# Fitting a minibinder to a metal-sulfur cluster biosynthetic enzyme

Loops pose a chemical problem for a helical binder: their nonpolar side chains invite burial, while their exposed backbone groups need hydrogen bonds from water or a partner. The site on this Bacteroidota metal-sulfur cluster biosynthetic enzyme consisted largely of loops, bordered by helices. All structures and binding outcomes here were computed, and none was tested experimentally.

Target sequence: MDPILKEQIEDTIASVMHPAIDLSLTTLGMVKKVVITDDTVEVIFAFPFANIPIANQLIDSVRIPVTNLGAKFSYEVVIMTEEERQRFLQLEASAWKGNQG

Starting binder, 92 residues: SKEREREIERLAEEMEEVLRAVLKKYKKDNPGVAEELMEELEEVEELDEPKEREERKRRLISLGWKVVRAAGGKYPEYAVKIRQLIFLLQQL

Computed backbone of the complex, before any changes:
Amino acid sequence: MDPILKEQIEDTIASVMHPAIDLSLTTLGMVKKVVITDDTVEVIFAFPFANIPIANQLIDSVRIPVTNLGAKFSYEVVIMTEEERQRFLQLEASAWKGNQG
Amino acid sequence: SKEREREIERLAEEMEEVLRAVLKKYKKDNPGVAEELMEELEEVEELDEPKEREERKRRLISLGWKVVRAAGGKYPEYAVKIRQLIFLLQQL
């Protein structure tokens, strides 16, 4: 892949914010790994638990800008380790944007 | 729109399932509070007419926060899922 385009894609993915938490997906540990080859971007997502309700919204928030830059997109989902999960829970509690009832 | 209405109903059903599941677990920890919240869930589930859809959504969001406050510390997986369902319902 063109090195300029590769850097643009990496920066774009790093800038994607969680919709309900005032932190990026990368800071939350939800984007675990980005692999760029030829014309394809593969993202490994990590979630704190299986079957989270916003999984598709999170994946699409990365897929759409990547495909808009002209790359093919693929992904895998893994479950966070206990250490990653505990850090996610701490960050979620400190940076939740919405009303908490 | 019909797509928005179908999504609200899908999310409401998912929230009801999650709330029921965690309240069944929480009954072992605090049976009085769990039973009280389960009764509130049953009342909300009876709001099934089209004109009651916005009230059902509002009641599920409110109940979701009550359950997170009561049971969320013991059951963090459910707390995460309930918060996300609240977020999705509030977008609609």

The binder faced the target mainly through helix 4, assisted by helix 3. Each mutant was built from the current lead, initially the starting binder, and compared with it.

## Glu77 to Ala

The Glu77 to Ala mutant showed much poorer predicted binding. Alanine, in helix 4, still touched target Phe49, but binder Lys81 lost its hydrogen bond to the target's Ala50 backbone. Glutamate may have helped position that lysine.

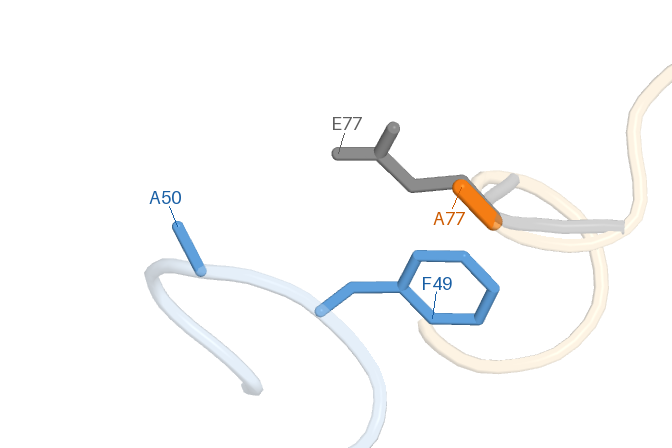
Glu77 to Ala beside target Phe49 and Ala50, with the old side chain gray, the new one orange and target residues blue. Here and below, any dashes link polar atoms that lie close in one sampled model; some don't hold up in repeat predictions, and the text doesn't count them.

## Arg83 to Trp and Gln84 to Met

Swapping Arg83 to Trp and Gln84 to Met greatly reduced predicted binding to the target. In helix 4, arginine had formed a salt bridge with target Glu92, and glutamine had hydrogen-bonded to the target's Ile54 backbone. The mutant could not be placed reliably on the target, and neither swap could be blamed individually.

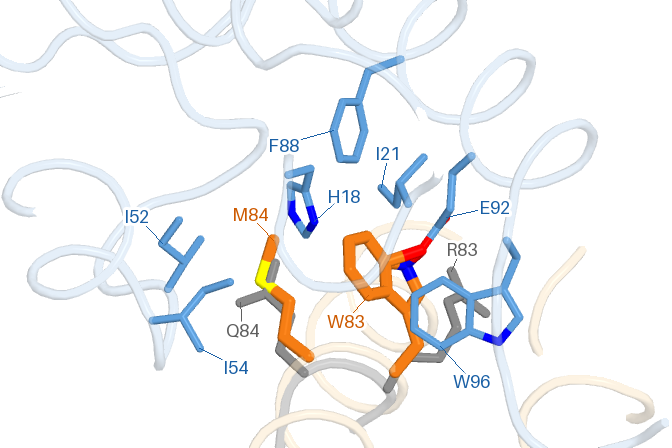
Arg83 to Trp and Gln84 to Met near target Ile54, Glu92 and Trp96.

## Val18 to Leu

The Val18 to Leu mutant was expected to bind more strongly than the current lead, and replaced it. Neither residue at this helix 1 position touched the target consistently, so contacts offered no explanation. Leucine may have improved the binder's own packing or helicity.

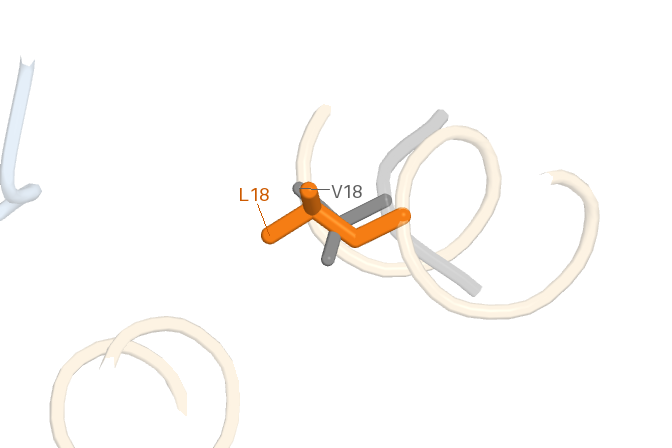
Val18 to Leu, with no target residue near enough to draw.

## Pro76 to Gly

With Pro76 swapped to Gly, the current lead remained by far the better predicted binder. Proline had grazed target Phe49 and Leu89, whereas glycine made no lasting contact. Its flexibility may have loosened helix 4, where Arg83 stopped packing against target Glu92, although Lys81 reached target Ile52.

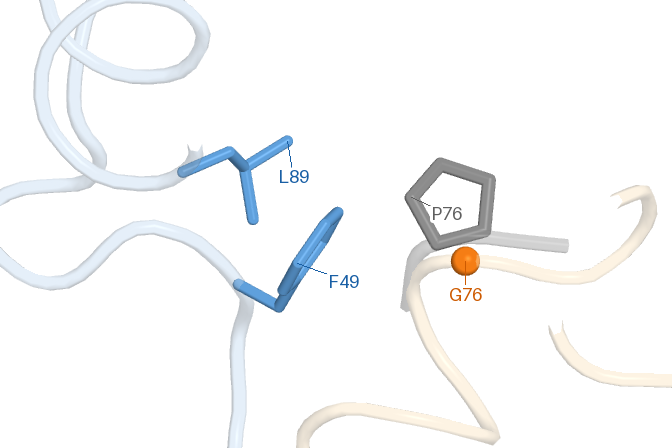
Pro76 to Gly beside target Phe49 and Leu89.

## Leu88 to Tyr and Gln91 to His

Predicted binding by the Leu88 to Tyr, Gln91 to His mutant trailed far behind the current lead's. Near the end of helix 4, tyrosine kept leucine's contact with target Ile54 but lost Pro53, while histidine lost glutamine's faint contact with target Gln57. The aromatic ring may have fitted poorly, but the swaps were not separated.

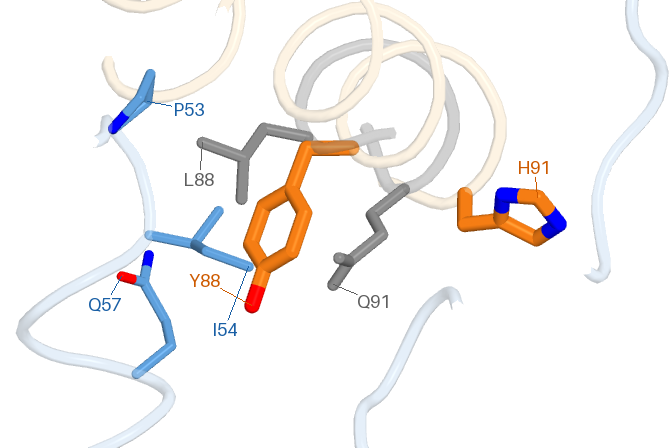
Leu88 to Tyr and Gln91 to His near target Pro53, Ile54 and Gln57.

## Trp65 to Arg and Glu77 to Ala

The Trp65 to Arg, Glu77 to Ala mutant was a much weaker predicted binder than the current lead. From helix 3, tryptophan had lain against target Trp96, Asn99, Gln100 and Gly101; arginine only brushed Asn99. Ala77 still met target Phe49. Because the alanine swap had already been costly alone, arginine's share was uncertain.

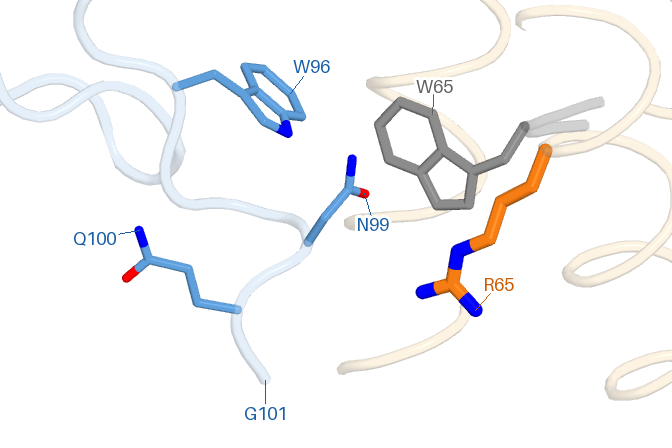
Trp65 to Arg beside target Trp96, Asn99, Gln100 and Gly101.

## Glu14 to Val

The Glu14 to Val mutant showed essentially unchanged predicted binding and was not retained. Valine lost a glancing contact between helix 1 and target Pro53, which apparently contributed little.

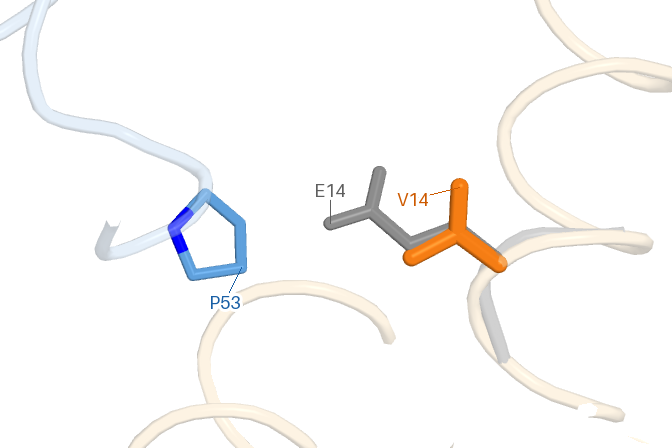
Glu14 to Val near target Pro53.

## Gln84 to His

Swapping Gln84 to His sharply reduced modeled binding to the target. Histidine kept target Pro53 and Ile54 but left Ile52, and traded the Ile54 backbone hydrogen bond for one to target His18. Its rigid ring may have been too bulky for this central position.

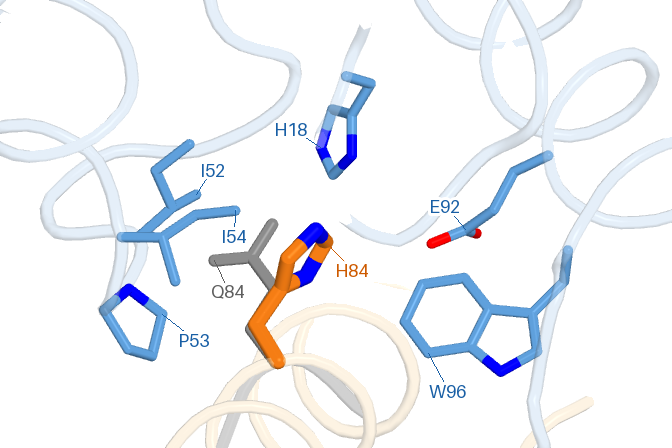
Gln84 to His among target His18, Ile52, Pro53 and Ile54.

## Arg83 to Ile

The Arg83 to Ile mutant was expected to bind far more weakly than the current lead. Short, uncharged isoleucine only skimmed target Glu92, forfeiting the salt bridge and the packing against target Trp96. Binder Trp65 also lost target Asn99 and Gly101. Position 83 appeared to need both reach and positive charge.

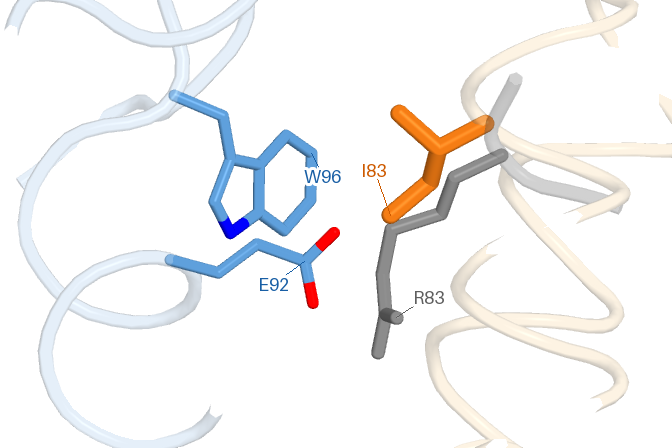
Arg83 to Ile beside target Glu92 and Trp96.

## Leu85 to Gln

With Leu85 swapped to Gln, the current lead was roughly matched in predicted binding and stayed in place. Both helix 4 side chains rested against target Pro53, suggesting that this contact tolerated a polar tip.

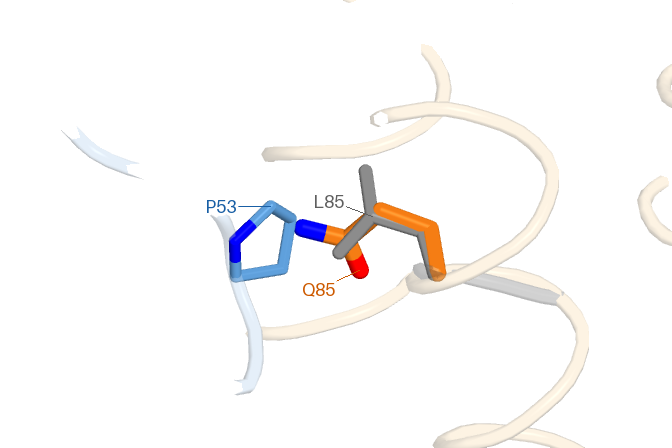
Leu85 to Gln beside target Pro53.

## Leu88 to Ile

Predicted binding by the Leu88 to Ile mutant trailed that of the current lead. Both isomers contacted target Pro53 and Ile54, leaving the decline unexplained by partners alone. Branching nearer the backbone may have suited the helix or the surface less well.

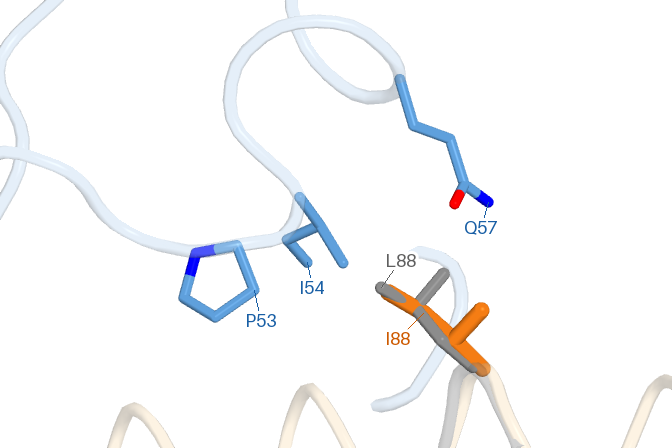
Leu88 to Ile near target Pro53, Ile54 and Gln57.

## Gln84 to Trp

The Gln84 to Trp mutant was a much weaker binder in the predictions. Tryptophan additionally reached target His18, Phe88 and Trp96 and hydrogen-bonded to Glu92, but gave up the Ile54 backbone bond. Binder Arg83 no longer packed against target Glu92, nor binder Leu88 against Pro53. The large ring probably crowded its neighbors.

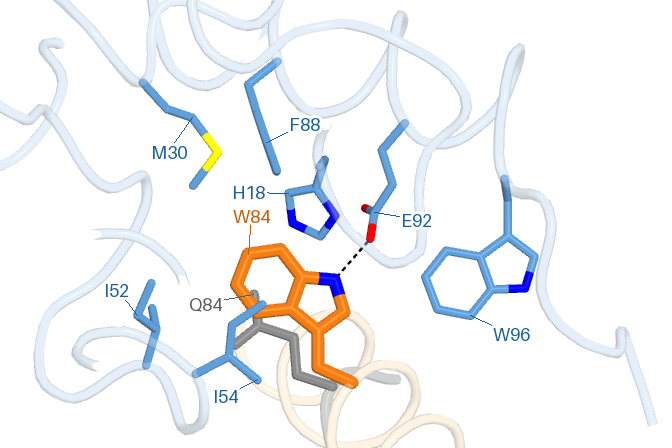
Gln84 to Trp among target His18, Ile54, Phe88, Glu92 and Trp96.

## Glu77 to Asp

The Glu77 to Asp mutant showed poorer predicted binding. Aspartate still touched target Phe49, as did binder Pro76, so no lost contact explained the result. The decline was smaller than with alanine, suggesting that charge helped but glutamate's length mattered too.

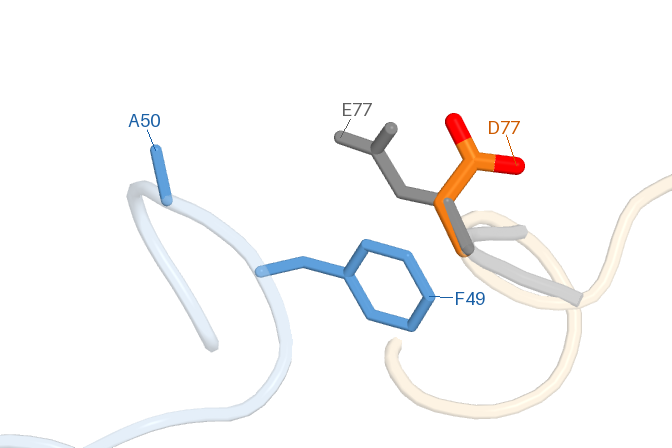
Glu77 to Asp beside target Phe49 and Ala50.

## Val80 to Ala

Swapping Val80 to Ala greatly reduced computed binding to the target. Alanine still reached target Phe49 from helix 4, but binder Arg83 stopped packing against target Glu92. Trimming the side chain probably left the nonpolar surface less well filled.

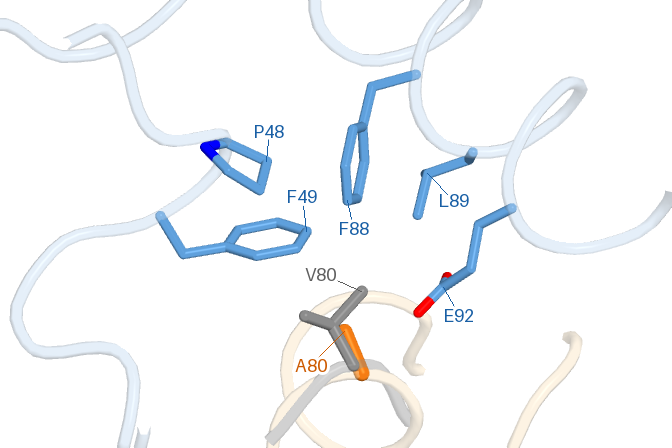
Val80 to Ala near target Phe49, Phe88, Leu89 and Glu92.

## Glu77 to Ile

The Glu77 to Ile mutant was expected to bind much more weakly than the current lead. Isoleucine kept target Phe49 and added target Arg85, and other helix 4 residues gained contacts. Yet binder Lys81 lost its bond to the target's Ala50 backbone, as with the lone alanine swap. Extra nonpolar contact apparently could not replace the acid.

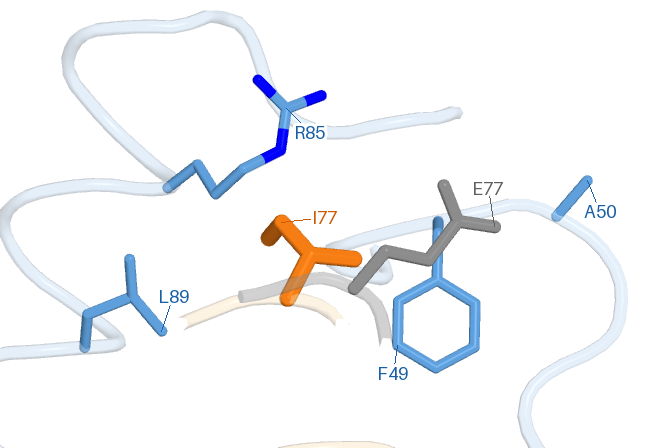
Glu77 to Ile near target Phe49, Ala50 and Arg85.

## Gln90 to Asn

With Gln90 swapped to Asn, predicted binding about matched that of the current lead, which was kept. The shorter amide, late in helix 4, lost a marginal and seemingly dispensable contact with target Asn99.

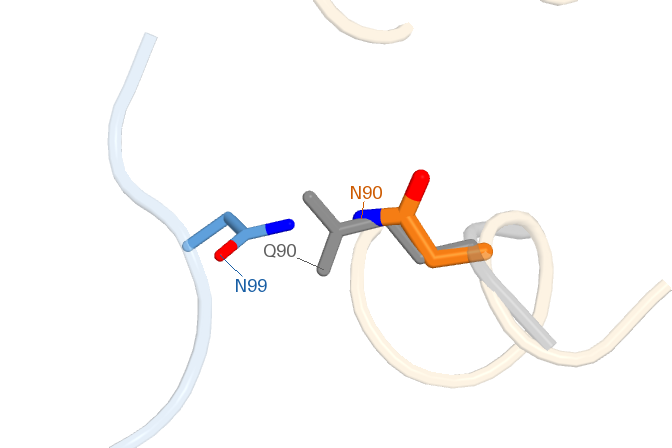
Gln90 to Asn near target Asn99.

## Arg83 to Lys and Gln84 to Asp

Predicted binding by the Arg83 to Lys, Gln84 to Asp mutant surpassed that of the current lead, and both swaps were carried forward. Lysine preserved the salt bridge to target Glu92 and the contact with Trp96. Aspartate stayed against target Pro53 and Ile54, but lost Ile52 and the backbone hydrogen bond, and sat near the like-charged Glu92.

Binder Pro76 gained packing against target Phe49, and Phe87 against Trp96, while Trp65 left Asn99. Smaller side chains may have let the helix settle, with lysine offsetting the repulsion, but neither swap was tested alone.

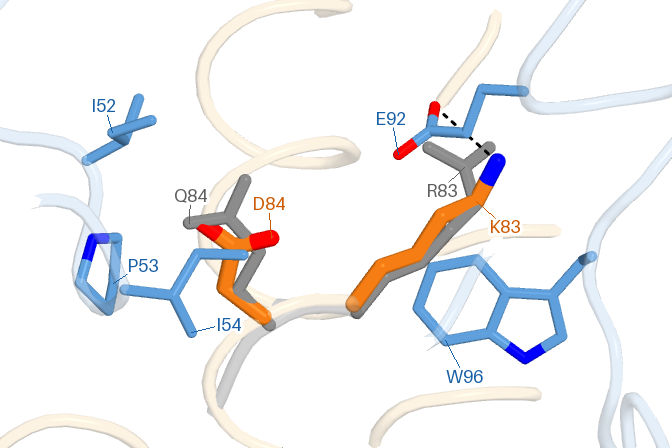
Arg83 to Lys and Gln84 to Asp among target Pro53, Ile54, Glu92 and Trp96.

## Lys81 to Gln and Leu88 to Ala

The Lys81 to Gln, Leu88 to Ala mutant was a far weaker predicted binder than the current lead. Glutamine kept target Pro53 but hydrogen-bonded to the backbone of Asn51 instead of Ala50. Alanine lost leucine's hold on target Pro53 and Ile54. Either change could have outweighed binder Trp65's new bond to the target's Asn99 backbone.

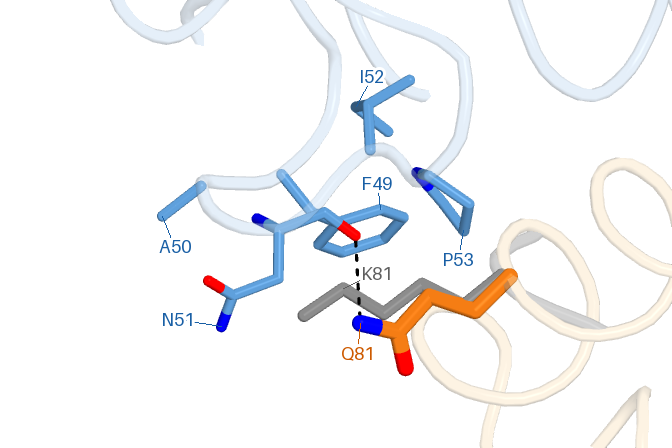
Lys81 to Gln beside target Ala50, Asn51 and Pro53.

## What the predictions favored

The best design combined Val18 to Leu, Arg83 to Lys and Gln84 to Asp. Its interface was modeled confidently, and it was predicted to bind better than the starting binder.

Final sequence: SKEREREIERLAEEMEELLRAVLKKYKKDNPGVAEELMEELEEVEELDEPKEREERKRRLISLGWKVVRAAGGKYPEYAVKIKDLIFLLQQL

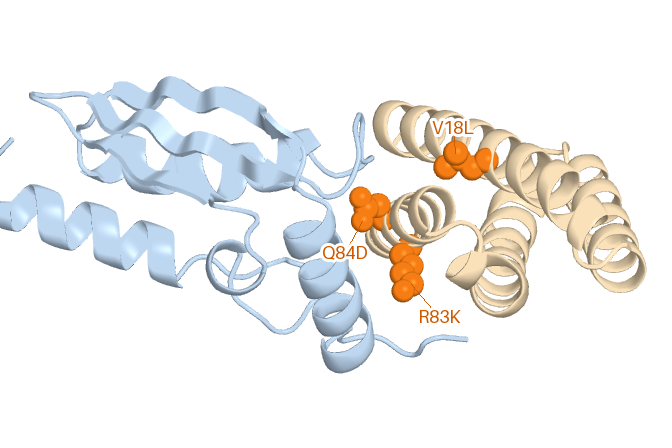
The final complex, with the target pale blue, the binder pale orange and side chains changed from the start as orange spheres.

The predictions favored a closely fitted helix 4. Target Phe49 was best met by binder Pro76, Glu77 and Val80, with Lys81 bonding to the target's Ala50 backbone. Target Pro53 and Ile54 suited leucine at binder position 88 and a compact polar residue at 84. Target Glu92 and Trp96 called for a long, positive side chain at 83.

Binder Phe87 covered target Pro19, Ala20 and Trp96, while Trp65 and Arg69 held the target's tail, though none was varied alone. Binder positions 14, 85 and 90 tolerated the swaps tried. The predictions argued against rings at 84, removing the charge at 77 or 83, and shrinking 76 or 80, even when such swaps brought new contacts.